# A nanobody against an HTH crp-type domain-containing protein

A tyrosine sits on a helix at the heart of this site, with leucines nearby and charged residues around the edges. It belongs to the target, an HTH crp-type domain-containing protein from Methanobacteriales.

Target sequence: MKVFKKKGELTRFQILAEIAKGEPHLRQKDIAEKLGITVQAVSENIKNLVDDGYVETGFGSAKYKITKRGIEKVKGEASNLRKYADNVLETMNAYKSVWPAIAREPMKAGDKIWLEMDKGTLYATKKETSAYAEVLNDAKEGEDVALIRHEGTIELELGTVTIIRLPTINQGGSRSCNLERVLEIYNTGFDKIGAMGTVSRAVADKLGIEIDFEFATPEATAAAAKRGLNVMVFAVGKMTKSITRRLDSEGITYVIKDVLNGEASED

Starting nanobody: DVQLVESGGGLVQPGGSLRLSCAASESIASIKLLAWYRQGPGEQRELVAVILQDGKKYYADSVKGRFTISRDNAKNMVYLLMSNLRPEDTAVYYCNRNPRAPWGQGTQVTVSS

Modelled complex:
């Protein structure tokens, strides 16, 4: 992941973030002092931010106001910066660590083996991949094995999330749910199923769908997706904001499917 | 862990009928969802019919009016009665309780001359 590819992108981000704070009477001089740059540099960056639709000007005594696009831009760049920093710190901590994996086949201490991620679990295998390590302990197939001196890169794609937006109780709850549409989506296959709210539990119970997460569902869903699992989540009405906010902050791809009767026009 | 074994497939002419059977290794009385799926040559597996514990049934549009799913909890059996078969119904048919459970070998249905 790359952050701030072009000259000055960090400075533009910092200036946009200062404007986003919404402080009254914020002047270019104040921004320049905070960032340790010239007022001219601030002025040029604000001009570009206005041109790109991230900032508006000319509101009485408030010279600058961040736009909705500007808010989204700051959030996206801040999230990418956080992810980059986390990755650097993880790399620094992992270079001497012992890694646990599940043995795909019998292994002996001292063996060279390869690594693969499969459905959220790290496996040690004799089938060659782009990452390898040394076995520390004898292990049977399916047992945990300690690994050291890992090298290479474990290729992992983030999982995706499908959010089933259910009617609220005031909209009729599970009685107003297009159950055939839910079954159609569910039967495409998911690694894990989450639920948020009472109507969600009711729909799952009506259809015999087993729920894996029903507490801390936004956090559990994000964790599963980060390990490469595809997740379906039932969420009621505005509860979707709780999970989408978490998924956005983690950079996880999702889609929302409405299943209210009378909204079957998606067909 | 419930094992489901499919049987009853075969070669049939267009317009014909077959009844597929799914024998369970354990009681199905408490299983809320049981379903038939099919996979044609080079196609992805698709849902055909669902029967819930309370007897409620759902069918894919392509088979509505021609196929009937049923369950016999006393015999631990799930059935799919297929009528007025068409060449496009040719597939391997599978019985399962959910798409995350292990799949059986299935039973081949071929509708052709």
């Amino acid at each position: 992941m790359k952050v701030f590819k072009k000259k000055g992108e960090l400075t533009r981000f910092q200036i946009l973030a200062e404007i986003a704070k919404g402080e009254p009477h914020l002047r270019q001089k104040d921004i320049a002092e905070k960032l340790g740059i010239t007022v001219q540099a601030v002025s040029e960056n604000i001009k570009n931010l206005v041109d790109d639709g991230y900032v508006e000007t000319g509101f009485g005594s408030a010279k600058y106001k961040i736009t909705k696009r500007g808010i989204e831009k700051v959030k996206g760049e801040a999230s990418n910066l956080r992810k980059y920093a986390d990755n650097v710190l993880e790399t620094m901590n992992a270079y001497k660590s012992v890694w646990p994996a599940i043995a795909r086949e019998p292994m002996k201490a001292g063996d060279k083996i390869w690594l693969e991620m499969d459905k959220g679990t790290l496996y040690a295998t004799k089938k060659e991949t782009s990452a390898y390590a040394e076995v520390l302990n004898d292990a049977k197939e399916g047992e945990d094995v300690a690994l050291i001196r890992h090298e290479g890169t474990i290729e992992l794609e983030l999982g995706t999330v499908t959010i089933i937006r259910l009617p609220t109780i005031n909209q009729g709850g599970s009685r107003s749910c297009n159950l055939e549409r839910v079954l159609e989506i569910y039967n495409t296959g998911f690694d894990k199923i989450g639920a948020m709210g009472t109507v969600s539990r009711a729909v799952a119970d009506k259809l015999g769908i087993e729920i894996d997460f029903e507490f801390a569902t936004p956090e559990a869903t994000a964790a599963a997706a980060k390990r490469g699992l595809n997740v379906m989540v039932f969420a009621v009405g505005k509860m979707t904001k709780s999970i989408t906010r978490r998924l956005d902050s983690e950079g996880i791809t999702y889609v929302i499917k409405d299943v209210l009767n009378g909204e079957a026009s998606e067909d | 862990d419930v094992q489901l074994v499919e049987s009853g497939g075969g070669l049939v002419q267009p317009g014909g009928s077959l009844r597929l059977s799914c024998a369970a290794s354990e009681s199905i009385a408490s299983i809320k969802l049981l379903a038939w799926y099919r996979q044609g040559p080079g196609e992805q597996r698709e849902l055909v019919a669902v029967i819930l514990q309370d007897g409620k049934k759902y069918y894919a549009d392509s088979v509505k009016g021609r196929f009937t799913i049923s369950r016999d909890n006393a015999k631990n059996m799930v059935y799919l009665l297929m009528s007025n078969l068409r060449p496009e119904d040719t597939a391997v048919y599978y019985c399962n309780r959910n798409p995350r459970a292990p799949w059986g070998q299935g039973t081949q249905v071929t509708v052709s001359s």

All structures here, and all verdicts on whether a mutation helps or harms binding, come from computation rather than measurement. Numbering is sequential along each chain, not an antibody scheme. Residues numbered up to 100 below are the nanobody's, and higher numbers are the target's.

Initially, the nanobody's Tyr37 hydrogen-bonds to the target's Asn187, Tyr58 rests on Glu180 and Leu183, Pro99 lies against Tyr186, and Arg100 forms a salt bridge with Asp212. Each round mutates the reference, the best design so far.

## CDR2 and its surroundings

Q: What follows from mutating leucine 52 to phenylalanine, tyrosine 58 to phenylalanine and proline 99 to serine?

A: Predicted binding is greatly reduced. Leu52 originally grazes the target's Lys206 and Leu207, and the other two positions pack against the helix. The variant has no reliable pose, and no single mutation can be blamed.

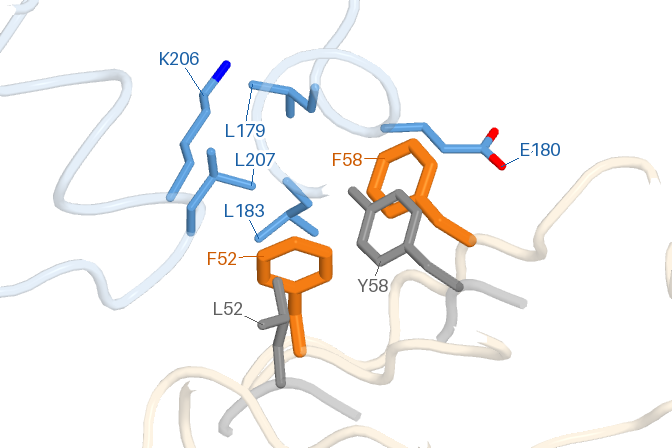
Positions 52 and 58 as phenylalanine near the target's Leu183 and Leu207, with old side chains gray, new ones orange and target residues blue. Here and below, any dashes link polar atoms that lie close in one sampled model; the text follows the consensus of the predictions, so the two can differ.

Q: What about leucine 52 to glycine with tyrosine 58 to phenylalanine?

A: The pair is predicted to destabilize the complex severely, and no dependable pose emerges. Glycine removes the side chain beside the target's Leu207 and may loosen CDR2.

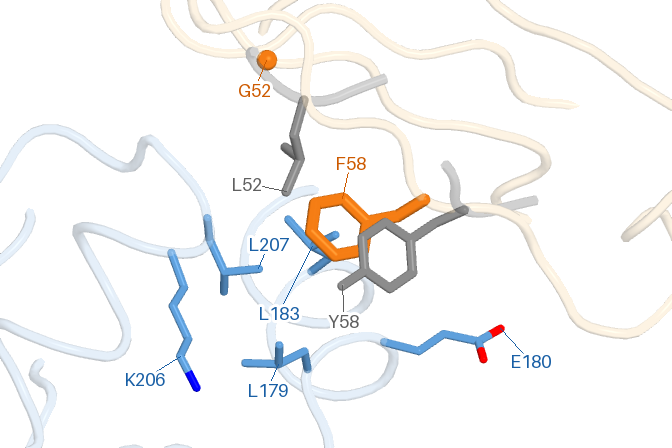
Leucine 52 to glycine and tyrosine 58 to phenylalanine, near the target's Leu183 and Leu207.

Q: How do leucine 33 to tyrosine, leucine 52 to isoleucine and tyrosine 58 to valine fare?

A: Predicted binding is reduced, and the pose is uncertain. In the reference, CDR1's Leu33 brushes the target's Leu183 and Leu207. All three mutations reshape side chains facing these leucines, perhaps spoiling the fit.

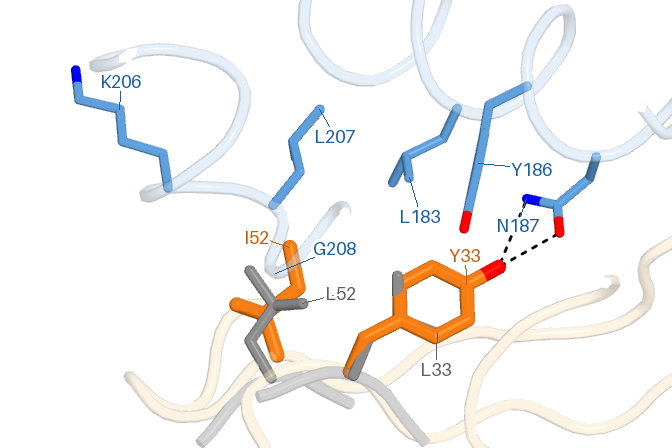
Leucine 33 to tyrosine and leucine 52 to isoleucine, near the target's Leu183 and Leu207.

Q: What does tyrosine 58 to phenylalanine do alone?

A: Predicted binding is essentially unchanged, and the reference stays. The ring still covers the target's Glu180 and Leu183, so the hydroxyl seems dispensable. This points to position 52 in the second round's loss.

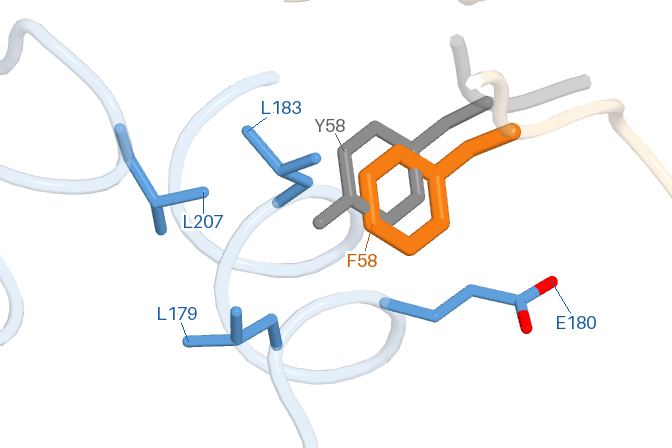
Tyrosine 58 to phenylalanine, beside the target's Glu180 and Leu183.

## The loops along the target's helix

Q: What comes of tyrosine 59 to asparagine with proline 99 to isoleucine?

A: Predicted binding is improved, and this becomes the reference. Asn59 grazes the target's Glu180, where tyrosine made no lasting contact. Ile99 packs on Tyr186 and Asn187, whereas proline met Tyr186 and Gly189. Leu33 also settles onto Leu183, and Arg100 onto Tyr186. Better packing may explain the gain, though the mutations arrive together.

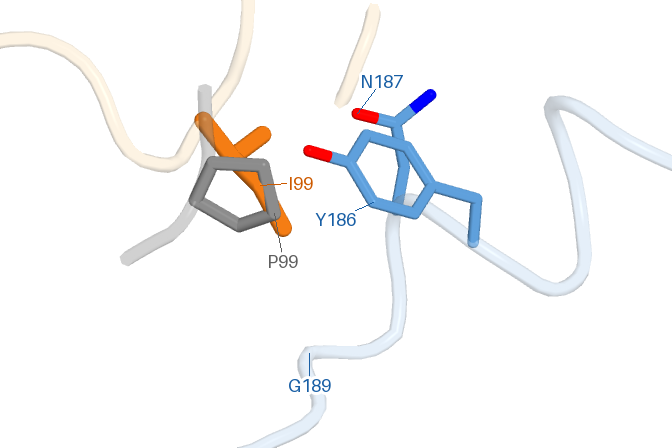
Proline 99 to isoleucine, beside the target's Tyr186 and Asn187.

Q: How does the complex respond to lysine 32 to proline and tyrosine 58 to glutamate?

A: Predicted binding falls sharply, with no trustworthy pose. The reference's Lys32 forms a salt bridge with the target's Asp205, which proline cannot make. Glutamate at 58 would replace a ring with a negative charge beside Glu180. Either could hurt.

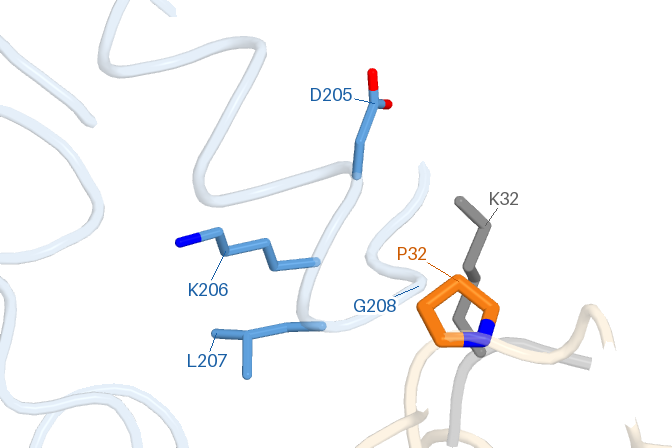
Lysine 32 to proline, near the target's Asp205 and Gly208.

Q: What is the effect of leucine 33 to phenylalanine plus tyrosine 58 to glycine?

A: They are predicted to destabilize the complex greatly, and the pose is unresolved. Phenylalanine may crowd the target's Leu183 and Leu207, where Leu33 fits, while glycine leaves no side chain to cover Leu183.

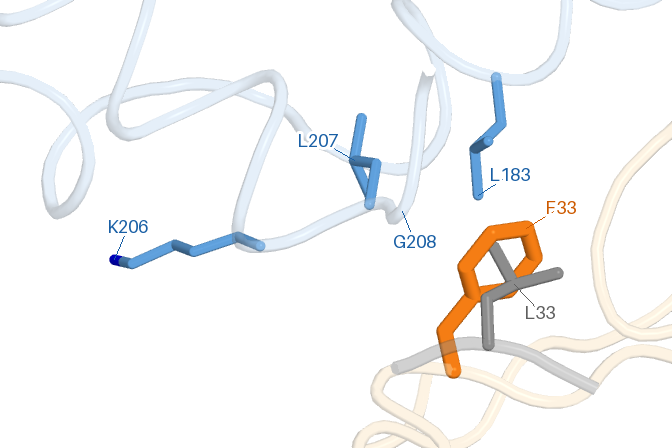
Leucine 33 to phenylalanine, near the target's Leu183 and Leu207.

Q: What if the only mutation is isoleucine 99 to proline?

A: Predicted binding is reduced. Proline still meets the target's Tyr186 and Asn187, but Arg100 no longer packs on Tyr186, and new contacts from Lys32 and Leu47 do not compensate. Because Asn59 remains, this reversal suggests that Ile99 contributes in its own right.

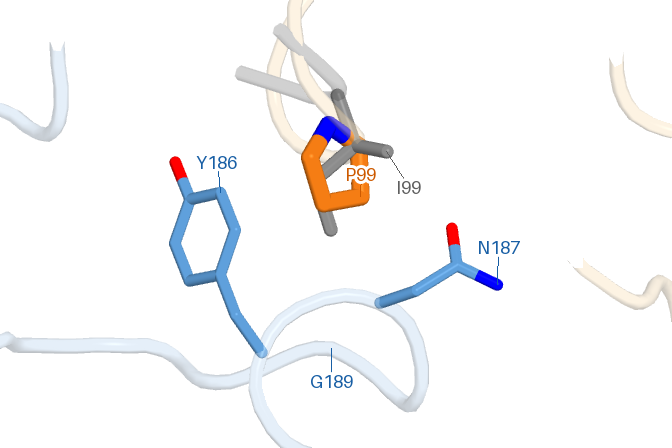
Isoleucine 99 to proline, beside the target's Tyr186 and Asn187.

Q: Where do leucine 52 to isoleucine, tyrosine 58 to phenylalanine and isoleucine 99 to aspartate lead?

A: Predicted binding is much reduced, and no pose is convincing. Since Phe58 alone was tolerated, suspicion falls on altered branching against the target's Leu207 or a charge replacing Ile99 against Tyr186.

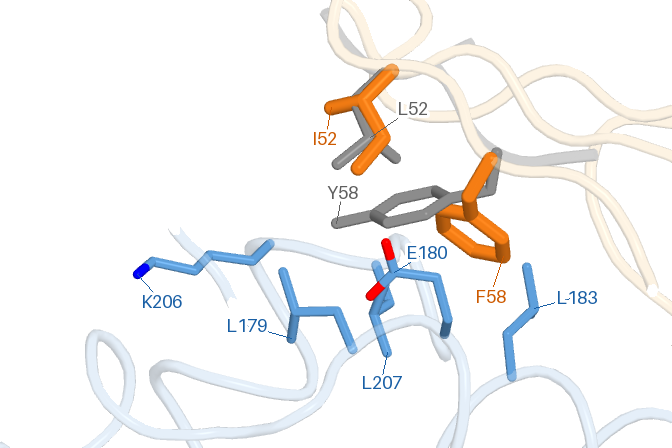
Leucine 52 to isoleucine and tyrosine 58 to phenylalanine, near the target's Leu183 and Leu207.

## CDR3 and the flank of CDR2

Q: What happens with asparagine 98 to aspartate?

A: It is predicted to stabilize the complex and joins the reference. Asn98 only skimmed the target's Tyr186 and Gly208, but Asp98 packs on Tyr186 and hydrogen-bonds to it. Arg100 also trades packing on that tyrosine for a hydrogen bond. A carboxylate is a good acceptor for a tyrosine hydroxyl, which plausibly explains the gain.

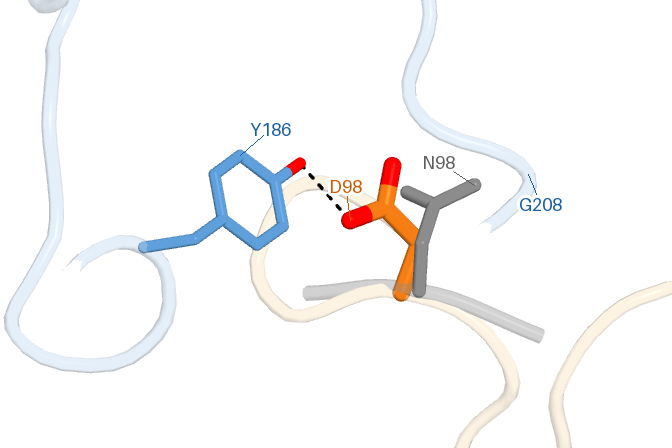
Asparagine 98 to aspartate, near the target's Tyr186 and Gly208.

Q: And lysine 57 to arginine?

A: Predicted binding is about the same, so the mutation is not kept. Neither side chain touches the target consistently, and the charge is preserved.

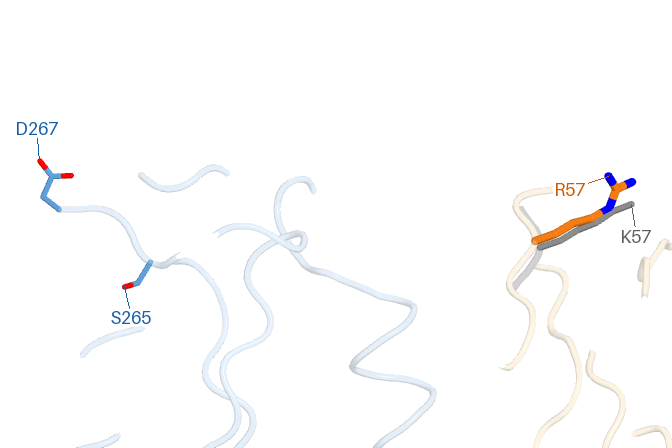
Lysine 57 to arginine, with the target's Ser265 and Asp267.

Q: How does isoleucine 99 to threonine fare?

A: It is predicted to destabilize the complex. The smaller, more polar threonine makes only glancing contact with the target's Tyr186, Asn187 and Gly189. Asp98 loses its packing on Tyr186 and nears the like-charged Glu210, while Arg100 gives up its hydrogen bond to Tyr186. Isoleucine's bulk seems to keep its neighbours in place.

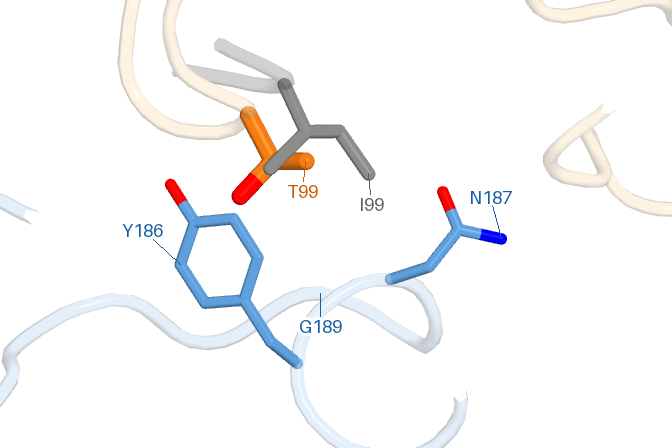
Isoleucine 99 to threonine, beside the target's Tyr186 and Asn187.

## The binder's face toward Leu183 and its neighbours

Q: What results from valine 50 to arginine?

A: Predicted binding drops steeply, with no credible pose. Val50 in CDR2 rests on the target's Leu183, and a long, charged side chain probably cannot fit that nonpolar contact.

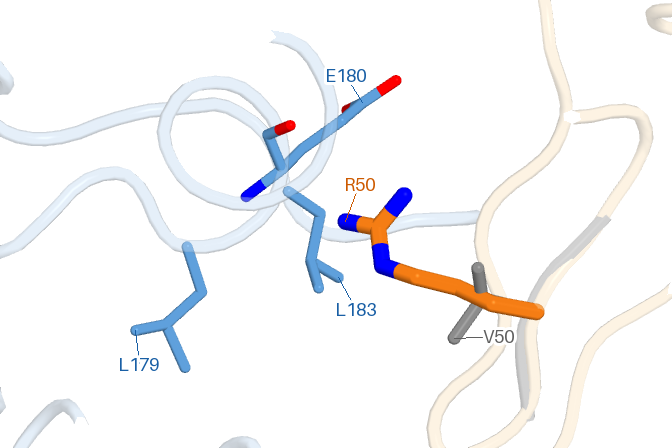
Valine 50 to arginine, laid onto the earlier design's pose near the target's Glu180 and Leu183.

Q: What does tyrosine 58 to serine do?

A: Predicted binding is greatly reduced. Serine keeps contact with the target's Glu180 but loses Leu183. Leu52 also leaves Leu207, and the framework's Lys64 loses its salt bridge with Glu180. Set beside the tolerated phenylalanine, this suggests that the ring is what matters.

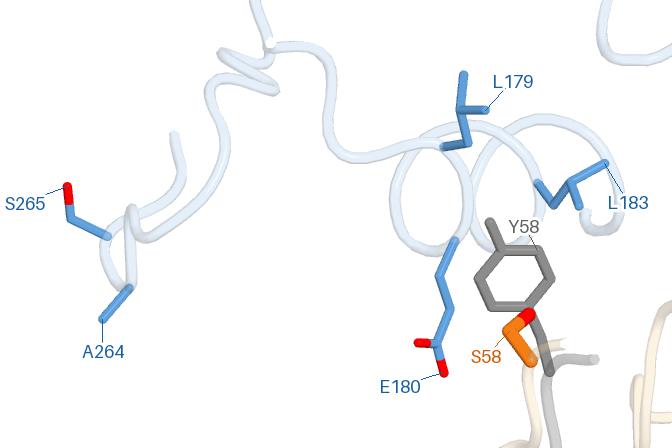
Tyrosine 58 to serine, near the target's Glu180 and Leu183.

Q: What about tyrosine 58 to arginine with arginine 100 to asparagine?

A: The pair is predicted to destabilize the complex heavily, leaving the pose undetermined. Besides the ring at 58, the design loses Arg100, which hydrogen-bonds to the target's Tyr186 and Glu210 backbone and pairs with Asp212. Asparagine is shorter and uncharged.

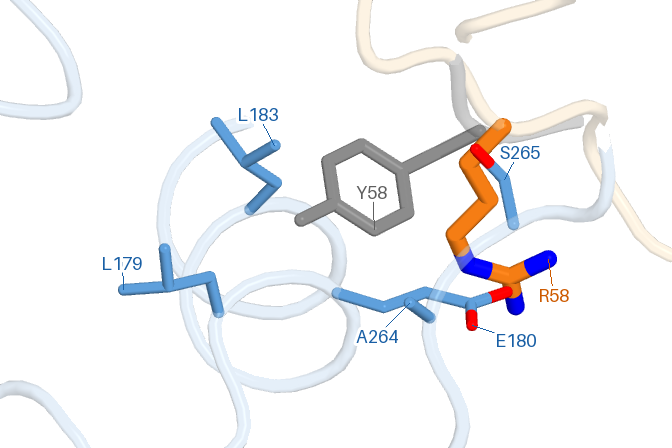
Tyrosine 58 to arginine, laid onto the earlier design's pose near the target's Glu180 and Leu183.

Q: How do tyrosine 58 to valine and arginine 100 to tyrosine perform?

A: Predicted binding is far weaker, and the pose is unreliable. Valine may be too short to cover the target's Leu183, and tyrosine cannot form a salt bridge with Asp212. Their separate costs are unknown.

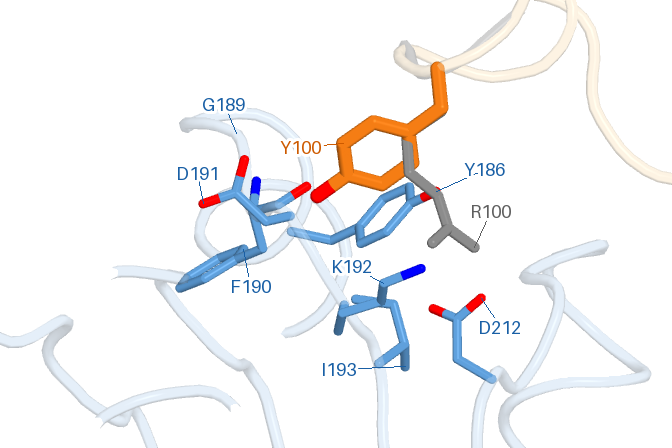
Arginine 100 to tyrosine, laid onto the earlier design's pose near the target's Tyr186 and Asp212.

Q: What follows from lysine 56 to glutamate, lysine 57 to isoleucine and tyrosine 58 to phenylalanine?

A: Predicted binding is improved, and all three enter the reference. Lys56 only brushed the target's Ser265 and Asp267, whereas Glu56 forms a salt bridge with Lys206. Asp54 now pairs with Lys206 too, Leu52 packs against it, and Lys32 pairs with Asp205. Phe58 adds contact with Leu179, while Ile57 has no steady partner. The charge reversal is a plausible cause, but is never tested alone.

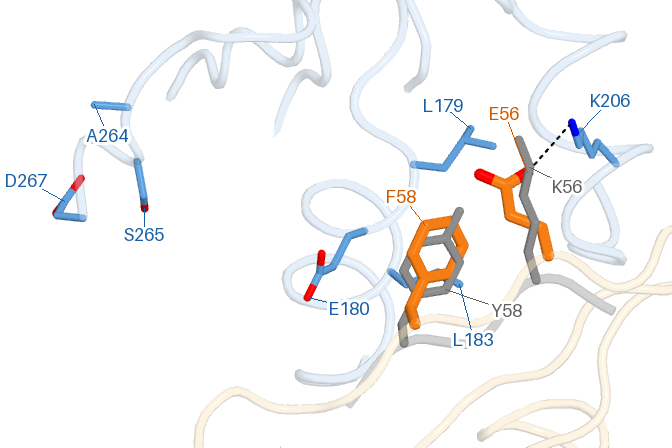
Lysine 56 to glutamate and tyrosine 58 to phenylalanine, near the target's Leu179, Leu183 and Lys206.

## What the target wants

The best design carries Glu56, Ile57, Phe58, Asn59, Asp98 and Ile99. Its predicted binding is much improved over the start, though the modelled interface is only moderately certain.

Final nanobody: DVQLVESGGGLVQPGGSLRLSCAASESIASIKLLAWYRQGPGEQRELVAVILQDGEIFNADSVKGRFTISRDNAKNMVYLLMSNLRPEDTAVYYCNRDIRAPWGQGTQVTVSS

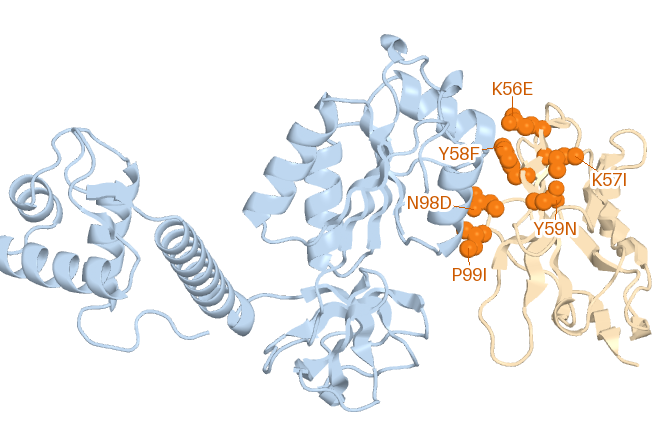
The final complex, with the target pale blue, the nanobody pale orange and side chains that differ from the start as orange spheres.

The predictions favor an aromatic ring at binder position 58 over the target's Leu183, with Leu33, Val50 and Leu52 completing the nonpolar cover of Leu183 and Leu207. Around the target's Tyr186, they favor aspartate at 98 for hydrogen bonding and isoleucine at 99 for packing, while Tyr37 holds Asn187.

At the edges, the favored design matches charges: Lys32 with the target's Asp205, Asp54 and Glu56 with Lys206, Lys64 with Glu180, and Arg100 with Asp212.

The predictions argue against serine at 58, arginine at 50, and proline or threonine at 99. Replacing Lys32, Leu33, Leu52 or Arg100 also looks risky, although those positions are only ever mutated alongside others.